We begin with a 119-residue nanobody modelled against a DUF4265 domain-containing protein from an unclassified Roseateles. Its three CDR loops and part of its framework sit across the target's N-terminal segment and C-terminal helical region.

Target sequence: MAVWQFDVQLFQVSLDVPLPSGTRGEAWRLLPARFGANVALVDGWIAFGDEAGNRVDLVELEHDECELHARFDARSSDLEDFVARVCELAIQLGCQFYCDELSETIAPVPAALKHALQRSVAWRYALDPGSFLSGL

Starting nanobody: EVQLVESGGGVVQPGGSLRLSCAASGSVSSDNIMAWYRQAPGKQRELVALIDSDGFTESADSVKGRFTISRVNAKDTVYLQMNSLRPEDTALYYCYMLQREGSSLRQYWGQGTLVTVSS

Co-folded model of the target and the binder:
């Protein structure tokens, strides 16, 4: 993961419980439609969107379960639109977000997700790279 | 572990040019930030220029237009082209790399290469 990247996991019940097979099936329907082309990063780990930028990853697990992760590139010019699309996905899948960096659960609301992003290392770097490095 | 080795420092007259090089080796991530810092005697270390793996660059105002940072990702090597050198550019120049390793940010420093600008 790069310095300019911010990740959240989508979850329904708790982080210890993978998304069930019904949700995996729905994700396979929604992700191509909302985020476009996909590429397998490795077997069972599929990225939708910009592989090097804003994307949503589907991680396929045993028993047709899965995990979903959204990766934000804080340098991206379409960040507001991507925030909104990730929130729409989470709402449709009955998910919230968890950010490991912040140790926080985040409601699937664009303002809340943007607020979390703005508190990240990725945001601080992208806002002013020179000041970020100097303050380390 | 990452190791950074600088070269290209030396003594030059005001108005002259030097090119610094820094080679990175070890567990270098494809998505890192490389930079040059400098420290003059009696002063705090300061950022001179940075470059990310996608080629974005930023330079300190004091060197803008005179110094250019560049990199060759295939060789994990960063360069600092220093033109129109001034006595106040005299410093120990350090190569720097920042990368994520797991959930942590890791900073790596070179040993430094001395640049002396004097008549």
């Amino acid at each position: 993961m790069a310095v300019w990247q911010f990740d959240v996991q989508l979850f329904q019940v708790s982080l210890d419980v993978p998304l069930p097979s019904g949700t995996r099936g729905e994700a396979w329907r929604l992700l191509p439609a909302r985020f476009g082309a996909n590429v397998a990063l490795v077997d069972g780990w599929i990225a939708f969107g910009d592989e090097a930028g804003n994307r949503v990853d589907l991680v396929e697990l045993e028993h047709d379960e899965c995990e979903l992760h959204a990766r934000f590139d804080a340098r991206s010019s379409d960040l507001e639109d991507f925030v909104a699309r990730v929130c729409e996905l989470a709402i449709q899948l009955g998910c919230q977000f968890y950010c490991d960096e912040l140790s926080e659960t985040i409601a699937p609301v664009p303002a809340a997700l943007k607020h979390a992003l703005q508190r990240s290392v990725a945001w601080r770097y992208a806002l002013d790279p020179g000041s970020f490095l100097s303050g380390l | 572990e990452v190791q950074l080795v600088e070269s290209g420092g030396g003594v030059v007259q005001p108005g002259g040019s030097l090119r610094l090089s820094c080679a990175a080796s070890g567990s270098v991530s494809s998505d890192n930030i490389m930079a040059w810092y400098r420290q003059a005697p009696g002063k705090q270390r300061e950022l001179v220029a940075l470059i990310d793996s996608d080629g974005f660059t930023e330079s300190a105002d004091s060197v803008k237009g005179r110094f250019t940072i560049s990199r060759v990702n295939a060789k994990d090597t960063v360069y600092l082209q220093m033109n129109s050198l001034r006595p106040e550019d005299t410093a120990l120049y350090y190569c720097y790399m920042l990368q994520r390793e797991g959930s942590s940010l890791r900073q790596y420093w070179g040993q430094g290469t001395l640049v002396t600008v004097s008549s």

Residues are numbered sequentially along each chain, without an antibody scheme. In CDR3, R100 grips the target's N-terminal backbone. In CDR2, D52 and D54 form salt bridges with target R75, while binder Y37, L47, L50 and Y96 gather around target L133.

All structures here, and all verdicts on whether binding improves, declines or holds, come from computation rather than measurement. Each design is built from and compared with the current lead, initially the starting nanobody.

## Design 1

Q: Binder I33 rests on target V3 and Y125, and binder Q107 on target L136. What happens when I33V and Q107N shorten both?

A: The design is predicted to bind worse. V33 keeps only Y125, and N107 has no stable contact. The shorter side chains probably give up useful packing, although binder R100 gains a salt bridge to target E101.

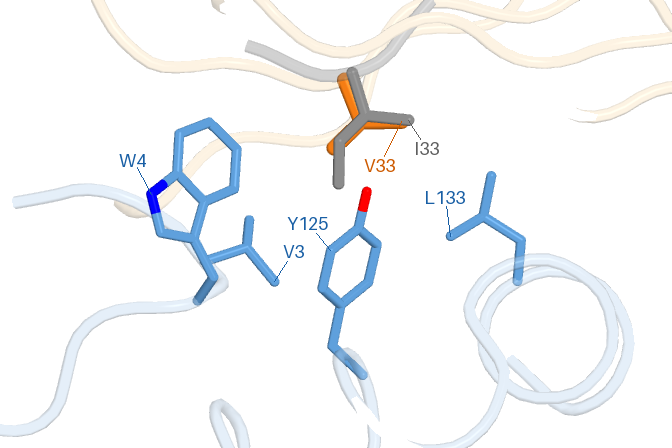
I33V near target V3, W4, Y125 and L133, with the old side chain gray, the new one orange and target residues blue. Each close-up shows one of several predicted models, with close polar atoms joined by dashes; the text counts only contacts that most of the models share.

## Design 2

Q: Binder D52 touches target W4 and pairs with R75; binder R100 hydrogen-bonds to the backbone of target A2, V3 and Q5. How do D52F and R100F fare?

A: This is expected to be a far weaker binder, and no reliable pose emerges. Phenylalanine's side chain can form neither the salt bridge nor those hydrogen bonds, so either loss could be responsible.

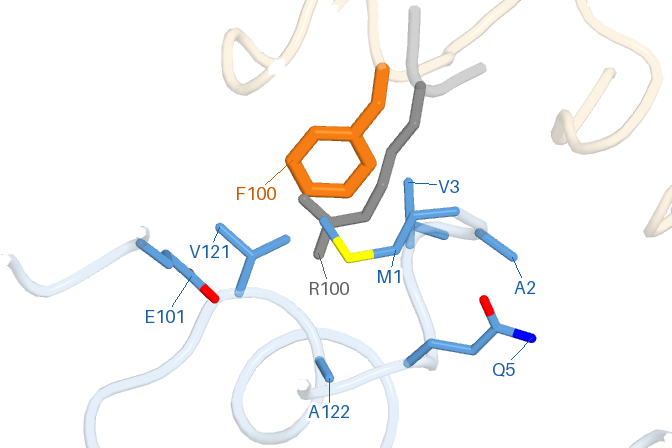
R100F beside target M1, A2, V3 and Q5.

## Design 3

Q: Binder S30 and E101 have no stable target contacts, while R100 lies along target M1, A2 and V3. What follows from S30R, R100K and E101D?

A: Predicted binding is about the same, and the current lead stays. R30 and D101 find no partners. K100 retains the packing without the backbone hydrogen bonds, suggesting that lysine can stand in for arginine.

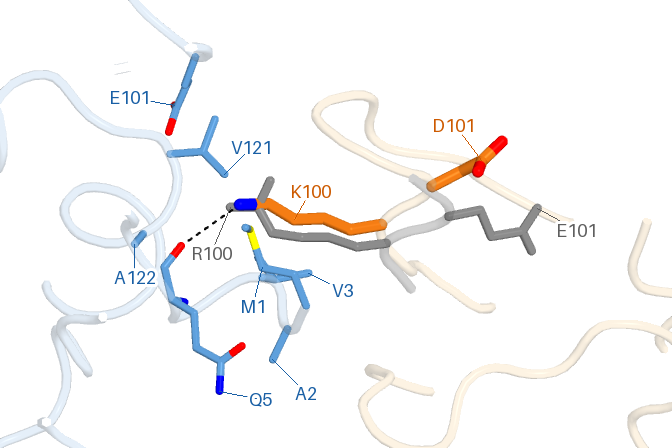
Binder R100K and E101D near target M1, V3, Q5 and E101.

## Design 4

Q: Binder D31 touches target A2 and W4, and binder D52 and D54 pair with target R75. What do D31R, D52G and D54S do?

A: They are predicted to diminish binding greatly, leaving the nanobody's placement uncertain. Removing both acidic partners of R75 is a plausible cause, though the added positive charge may contribute.

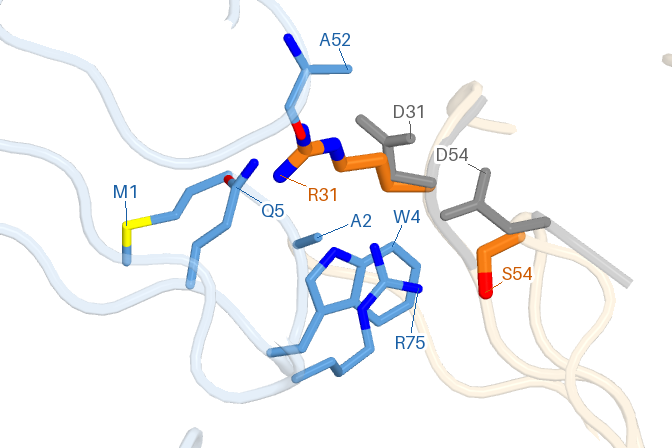
D31R and D54S, laid onto the earlier design's pose, near target A2, W4 and R75.

## Design 5

Q: Binder F56 lies against target P129, binder S30 has no regular partner, and R100 holds the target's N-terminus. What about S30R, F56Y and R100K?

A: The design is predicted to bind better and becomes the current lead. Y56 stays on P129, which binder E58 now touches too. K100 keeps the N-terminal packing and bonds to the backbone of target Q5, while R30 remains unpaired. Comparison with design 3 points to Y56 or to retaining binder E101, without separating them.

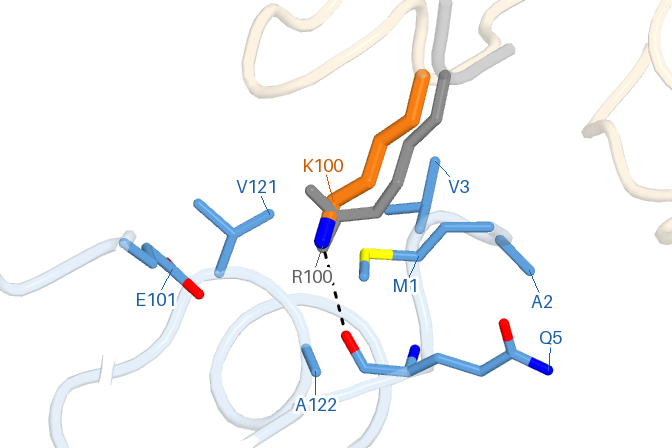
R100K alongside target M1, A2, V3 and Q5.

## Design 6

Q: Binder I33 now touches target V3, W4 and Y125; E58 bonds to target G130's backbone, and K100 to target Q5's. Where do I33V, E58S and K100R take us?

A: We expect a weaker binder. R100 recovers its backbone bonds, but V33 keeps only Y125 and S58 loses contact. Those losses apparently outweigh any relief from removing a negative charge near target D128.

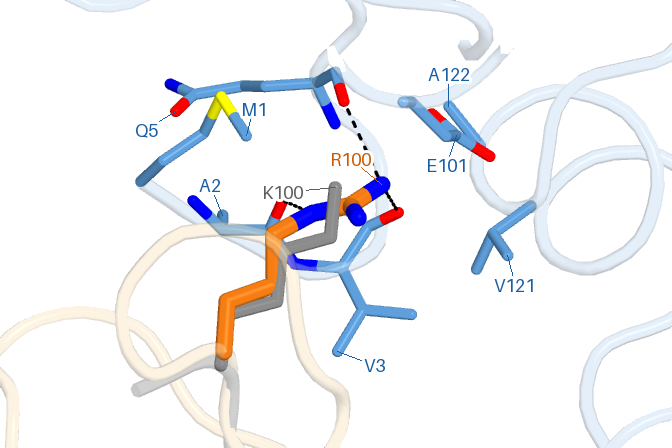
K100R with target A2, V3 and Q5.

## Design 7

Q: Binder S53 grazes target W4, D54 pairs with target R75, and L98 rests on target V3 and L136. What comes of S53T, D54P and L98S?

A: The result is predicted to bind much worse and cannot be placed reliably. Proline removes a charge and may distort CDR2, while serine gives up hydrophobic bulk; either could be costly.

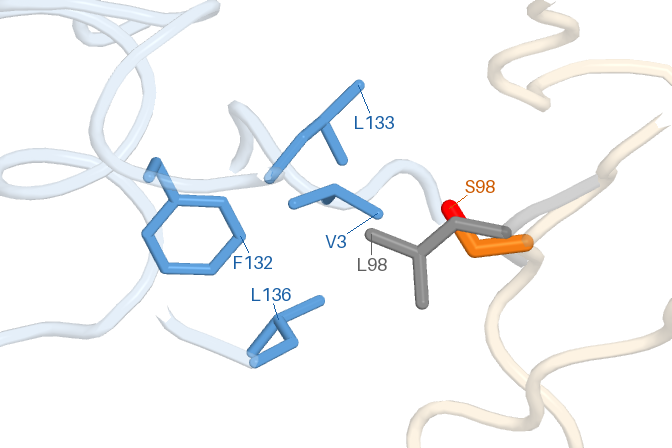
L98S, superimposed on the earlier design's pose, near target V3, F132, L133 and L136.

## Design 8

Q: Binder L50 fits against target P129 and L133, and binder D54 pairs with target R75. How does the interface respond to L50Y and D54Y?

A: The pair is predicted to diminish binding sharply, with no trustworthy pose. Tyrosine may crowd the leucine's space, and R75 again loses an acidic partner.

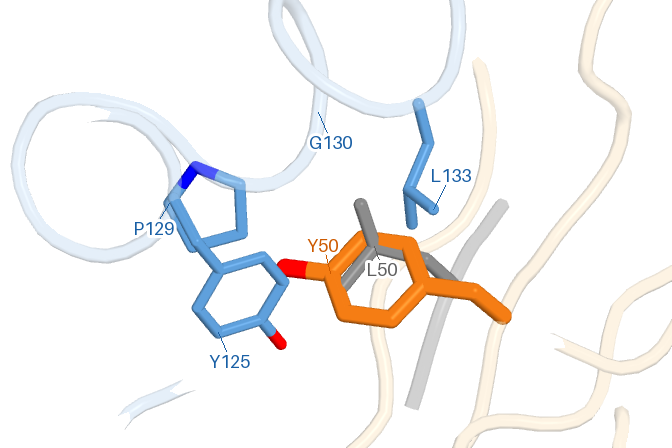
L50Y among target Y125, P129, G130 and L133.

## Design 9

Q: Binder E58 contacts target P129 and G130 close to the like-charged D128, while binder R106 has no stable contact. What would you expect from E58Y and R106K?

A: This design is predicted to bind worse. Y58 rests on G130 without the hydrogen bond, and K106 stays free. Binder Y56 gains target R75, but Y37 loses its bond to target L133, and L47 and L105 lose target G130 and V121, respectively. The ring may nudge the whole interface.

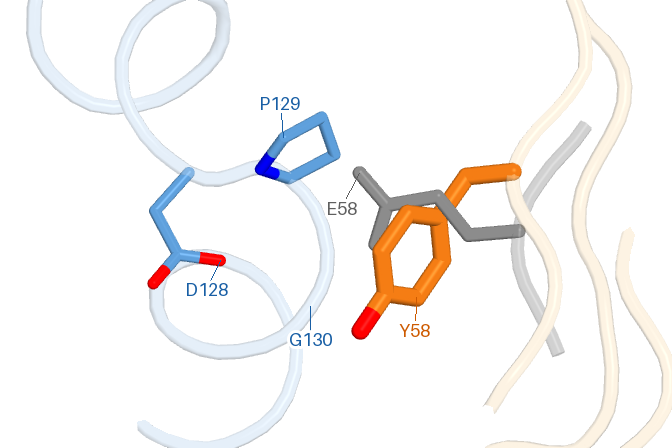
E58Y beside target D128, P129 and G130.

## Design 10

Q: Binder I33 touches target V3, W4 and Y125, and binder L105 touches target V3 and V121. What is the effect of enlarging both with I33Y and L105W?

A: A far weaker binder is expected. With no dependable pose to inspect, we can only infer that one or both rings are too bulky around V3.

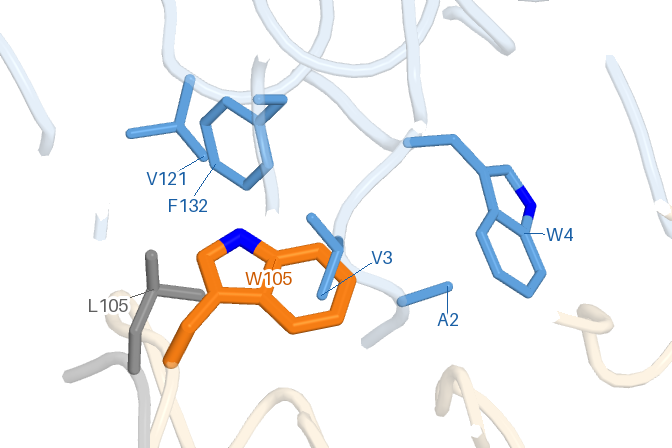
L105W, placed on the earlier design's pose, near target V3, V121 and F132.

## Design 11

Q: Binder S53 brushes target W4, while binder K100 lies along target M1, A2 and V3 and bonds to Q5. How do S53E and K100V compare?

A: They are predicted to diminish binding. E53 still only brushes W4, and binder D31 loses its contact there. V100 keeps M1 and V3 but misses A2 and Q5, suggesting that length and a polar tip matter.

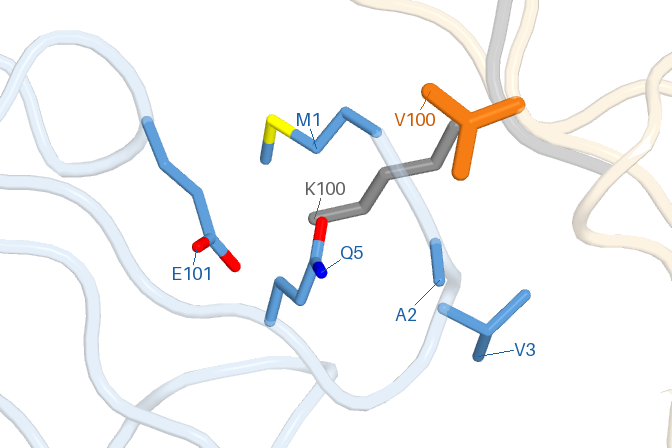
K100V near target M1, A2, V3 and Q5.

## Design 12

Q: Binder E58 engages target P129 and G130, and binder Q107 is the residue that met target L136 at the start. What happens with E58A and Q107N?

A: The design is predicted to bind far worse, and its pose is unresolved. Alanine cannot make glutamate's hydrogen bond, but Q107N also appeared in design 1 and may share the blame.

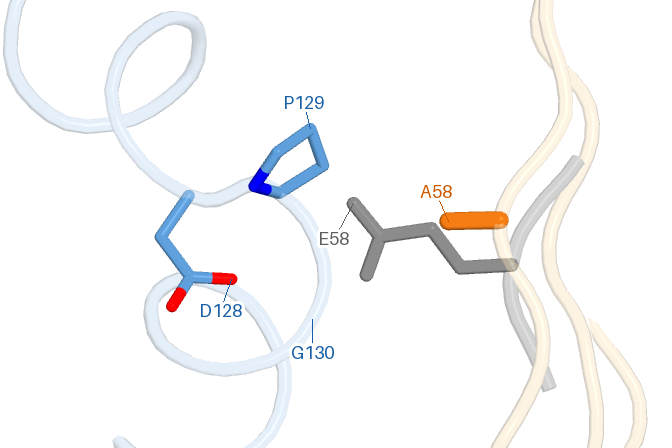
E58A next to target D128, P129 and G130.

## Design 13

Q: Binder I33 sits on target V3, W4 and Y125, while binder Y96 only skims target L133 and L136. What do I33L and Y96F bring?

A: They are predicted to boost binding, and both join the current lead. L33 touches V3, Y125 and L133, and F96 settles on L136. Binder R30 gains a salt bridge to target E51, and K100 a backbone-to-backbone bond with target M1. Binder D31 trades target A2 and W4 for a hydrogen bond to Q5, while E58 leaves target P129. A closer hydrophobic fit may drive this rearrangement, though neither substitution is tested alone.

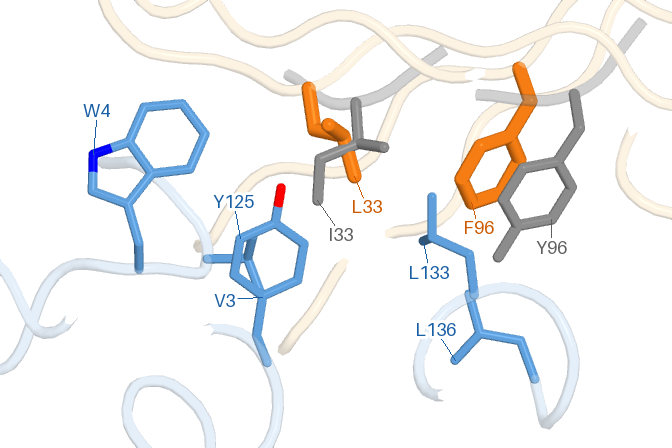
I33L and Y96F with target V3, Y125, L133 and L136.

## Design 14

Q: Binder A35 lightly touches target L133. Binder K100 now holds the target's N-terminus, touches its V121 and forms a salt bridge with its E101. What about A35G and K100R?

A: This is expected to be a much weaker binder, with no convincing pose. Arginine was accommodated earlier, so glycine may be loosening the nanobody's structure, or the rearranged site may now prefer lysine.

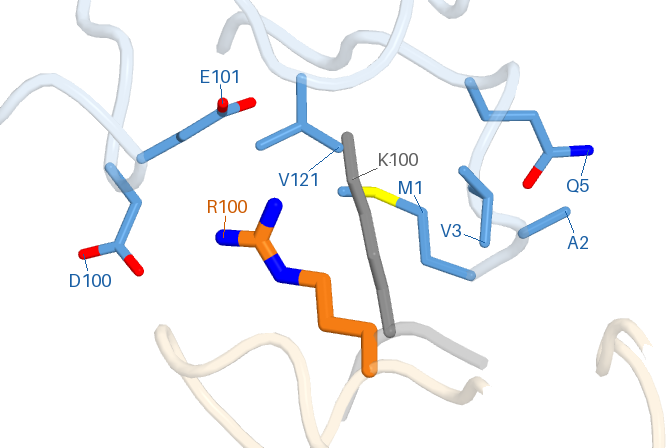
K100R near target M1, Q5, E101 and V121.

## Design 15

Q: Binder Y56 now just grazes target P129, and binder S103 skims target D100 and E101. How do Y56G and S103Y play out?

A: They are predicted to diminish binding severely. Y103 rests on target D100, but G56 has no stable contact. Binder D31 and E58 regain packing, while binder R30, D31 and K100 lose target E51, Q5 and V121, respectively. A floppier CDR2 or bulkier CDR3 may shift the nanobody.

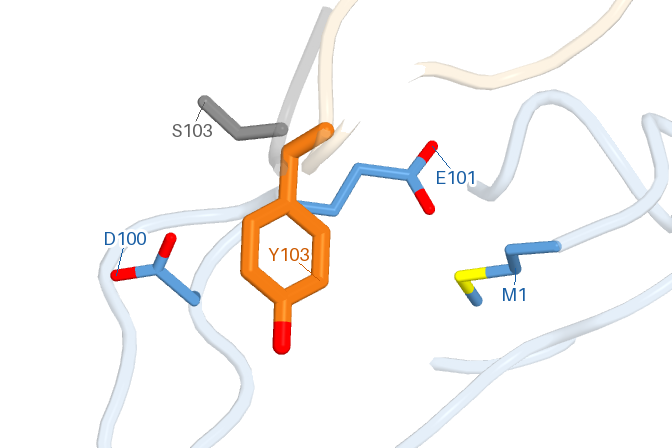
S103Y beside target M1, D100 and E101.

## Design 16

Q: Binder F96 lies on target L136, L105 on target V3, and K100 links the target's N-terminus and E101. What results from F96N, K100M and L105V?

A: The design is predicted to bind far worse and yields no reliable placement. CDR3 gives up hydrophobic surface and a positive charge together, and any of these losses could matter.

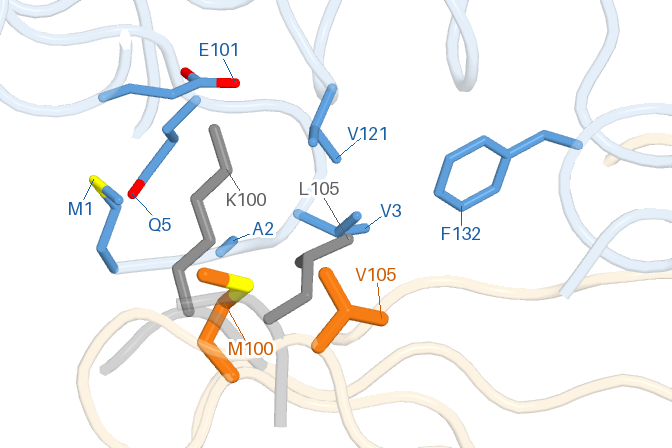
K100M and L105V near target M1, V3, E101, V121 and F132.

## Design 17

Q: Binder S29 hydrogen-bonds to the backbone of target M1, and binder S103 brushes target D100 and E101. What happens when S29P and S103A remove both hydroxyls?

A: The result is expected to be a stronger binder and becomes the current lead. P29 has no stable contact, but A103 sits against target E101. Binder L98 gains target L136, L105 exchanges target V3 for F132, and K100 releases target A2 and V121. Proline may stiffen CDR1 and alanine may help CDR3 settle, but the contacts alone do not explain the gain.

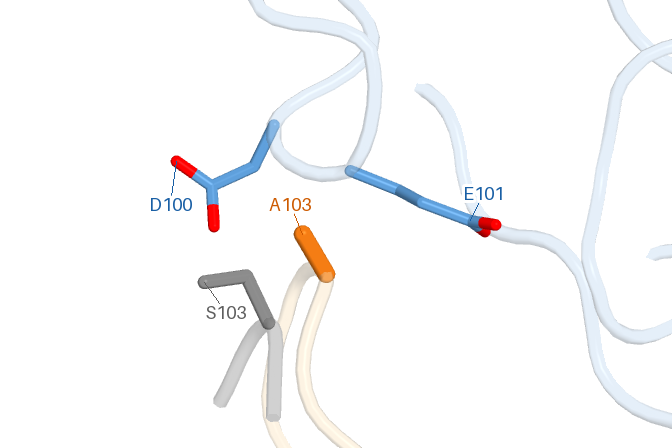
S103A beside target D100 and E101.

## What this target wants

Design 17 is the best overall and is predicted to bind far better than the start. It carries S29P, S30R, I33L, F56Y, Y96F, R100K and S103A.

Final sequence: EVQLVESGGGVVQPGGSLRLSCAASGSVPRDNLMAWYRQAPGKQRELVALIDSDGYTESADSVKGRFTISRVNAKDTVYLQMNSLRPEDTALYYCFMLQKEGASLRQYWGQGTLVTVSS

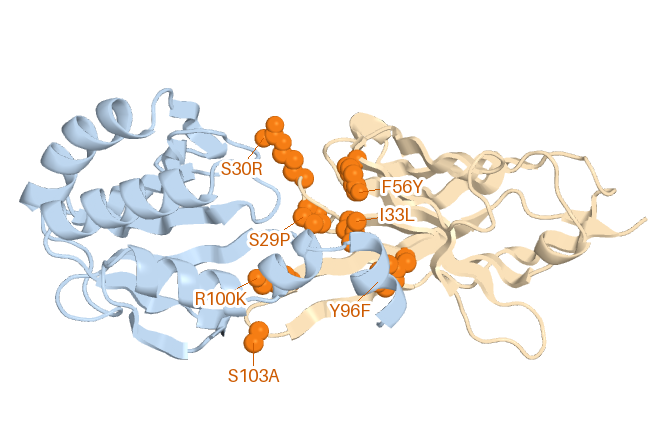
The final complex, with the target pale blue, the binder pale orange and side chains that differ from the start as orange spheres.

The predictions favor a closely fitted hydrophobic core: binder leucines at 33, 47, 50, 98 and 105, with Y37 and F96, covering target V3 and the C-terminal surface around L133. Beside it they favor binder aspartates at 52 and 54 facing target R75, and glutamate at 58 bonding to target G130 despite the nearby D128. Binder position 100 suits a long, positive side chain that reaches the target's N-terminal backbone and E101. At the rim, binder R30 and D31 meet target E51 and Q5, and the preferred design has proline at 29, an aromatic ring at 56 and a small residue at 103.

The predictions disfavor removing the CDR2 acids, shrinking the core side chains, putting large rings at 33, 50 or 105, and introducing glycine at 35, 52 or 56. Because every design combines substitutions, each single-position preference remains an inference.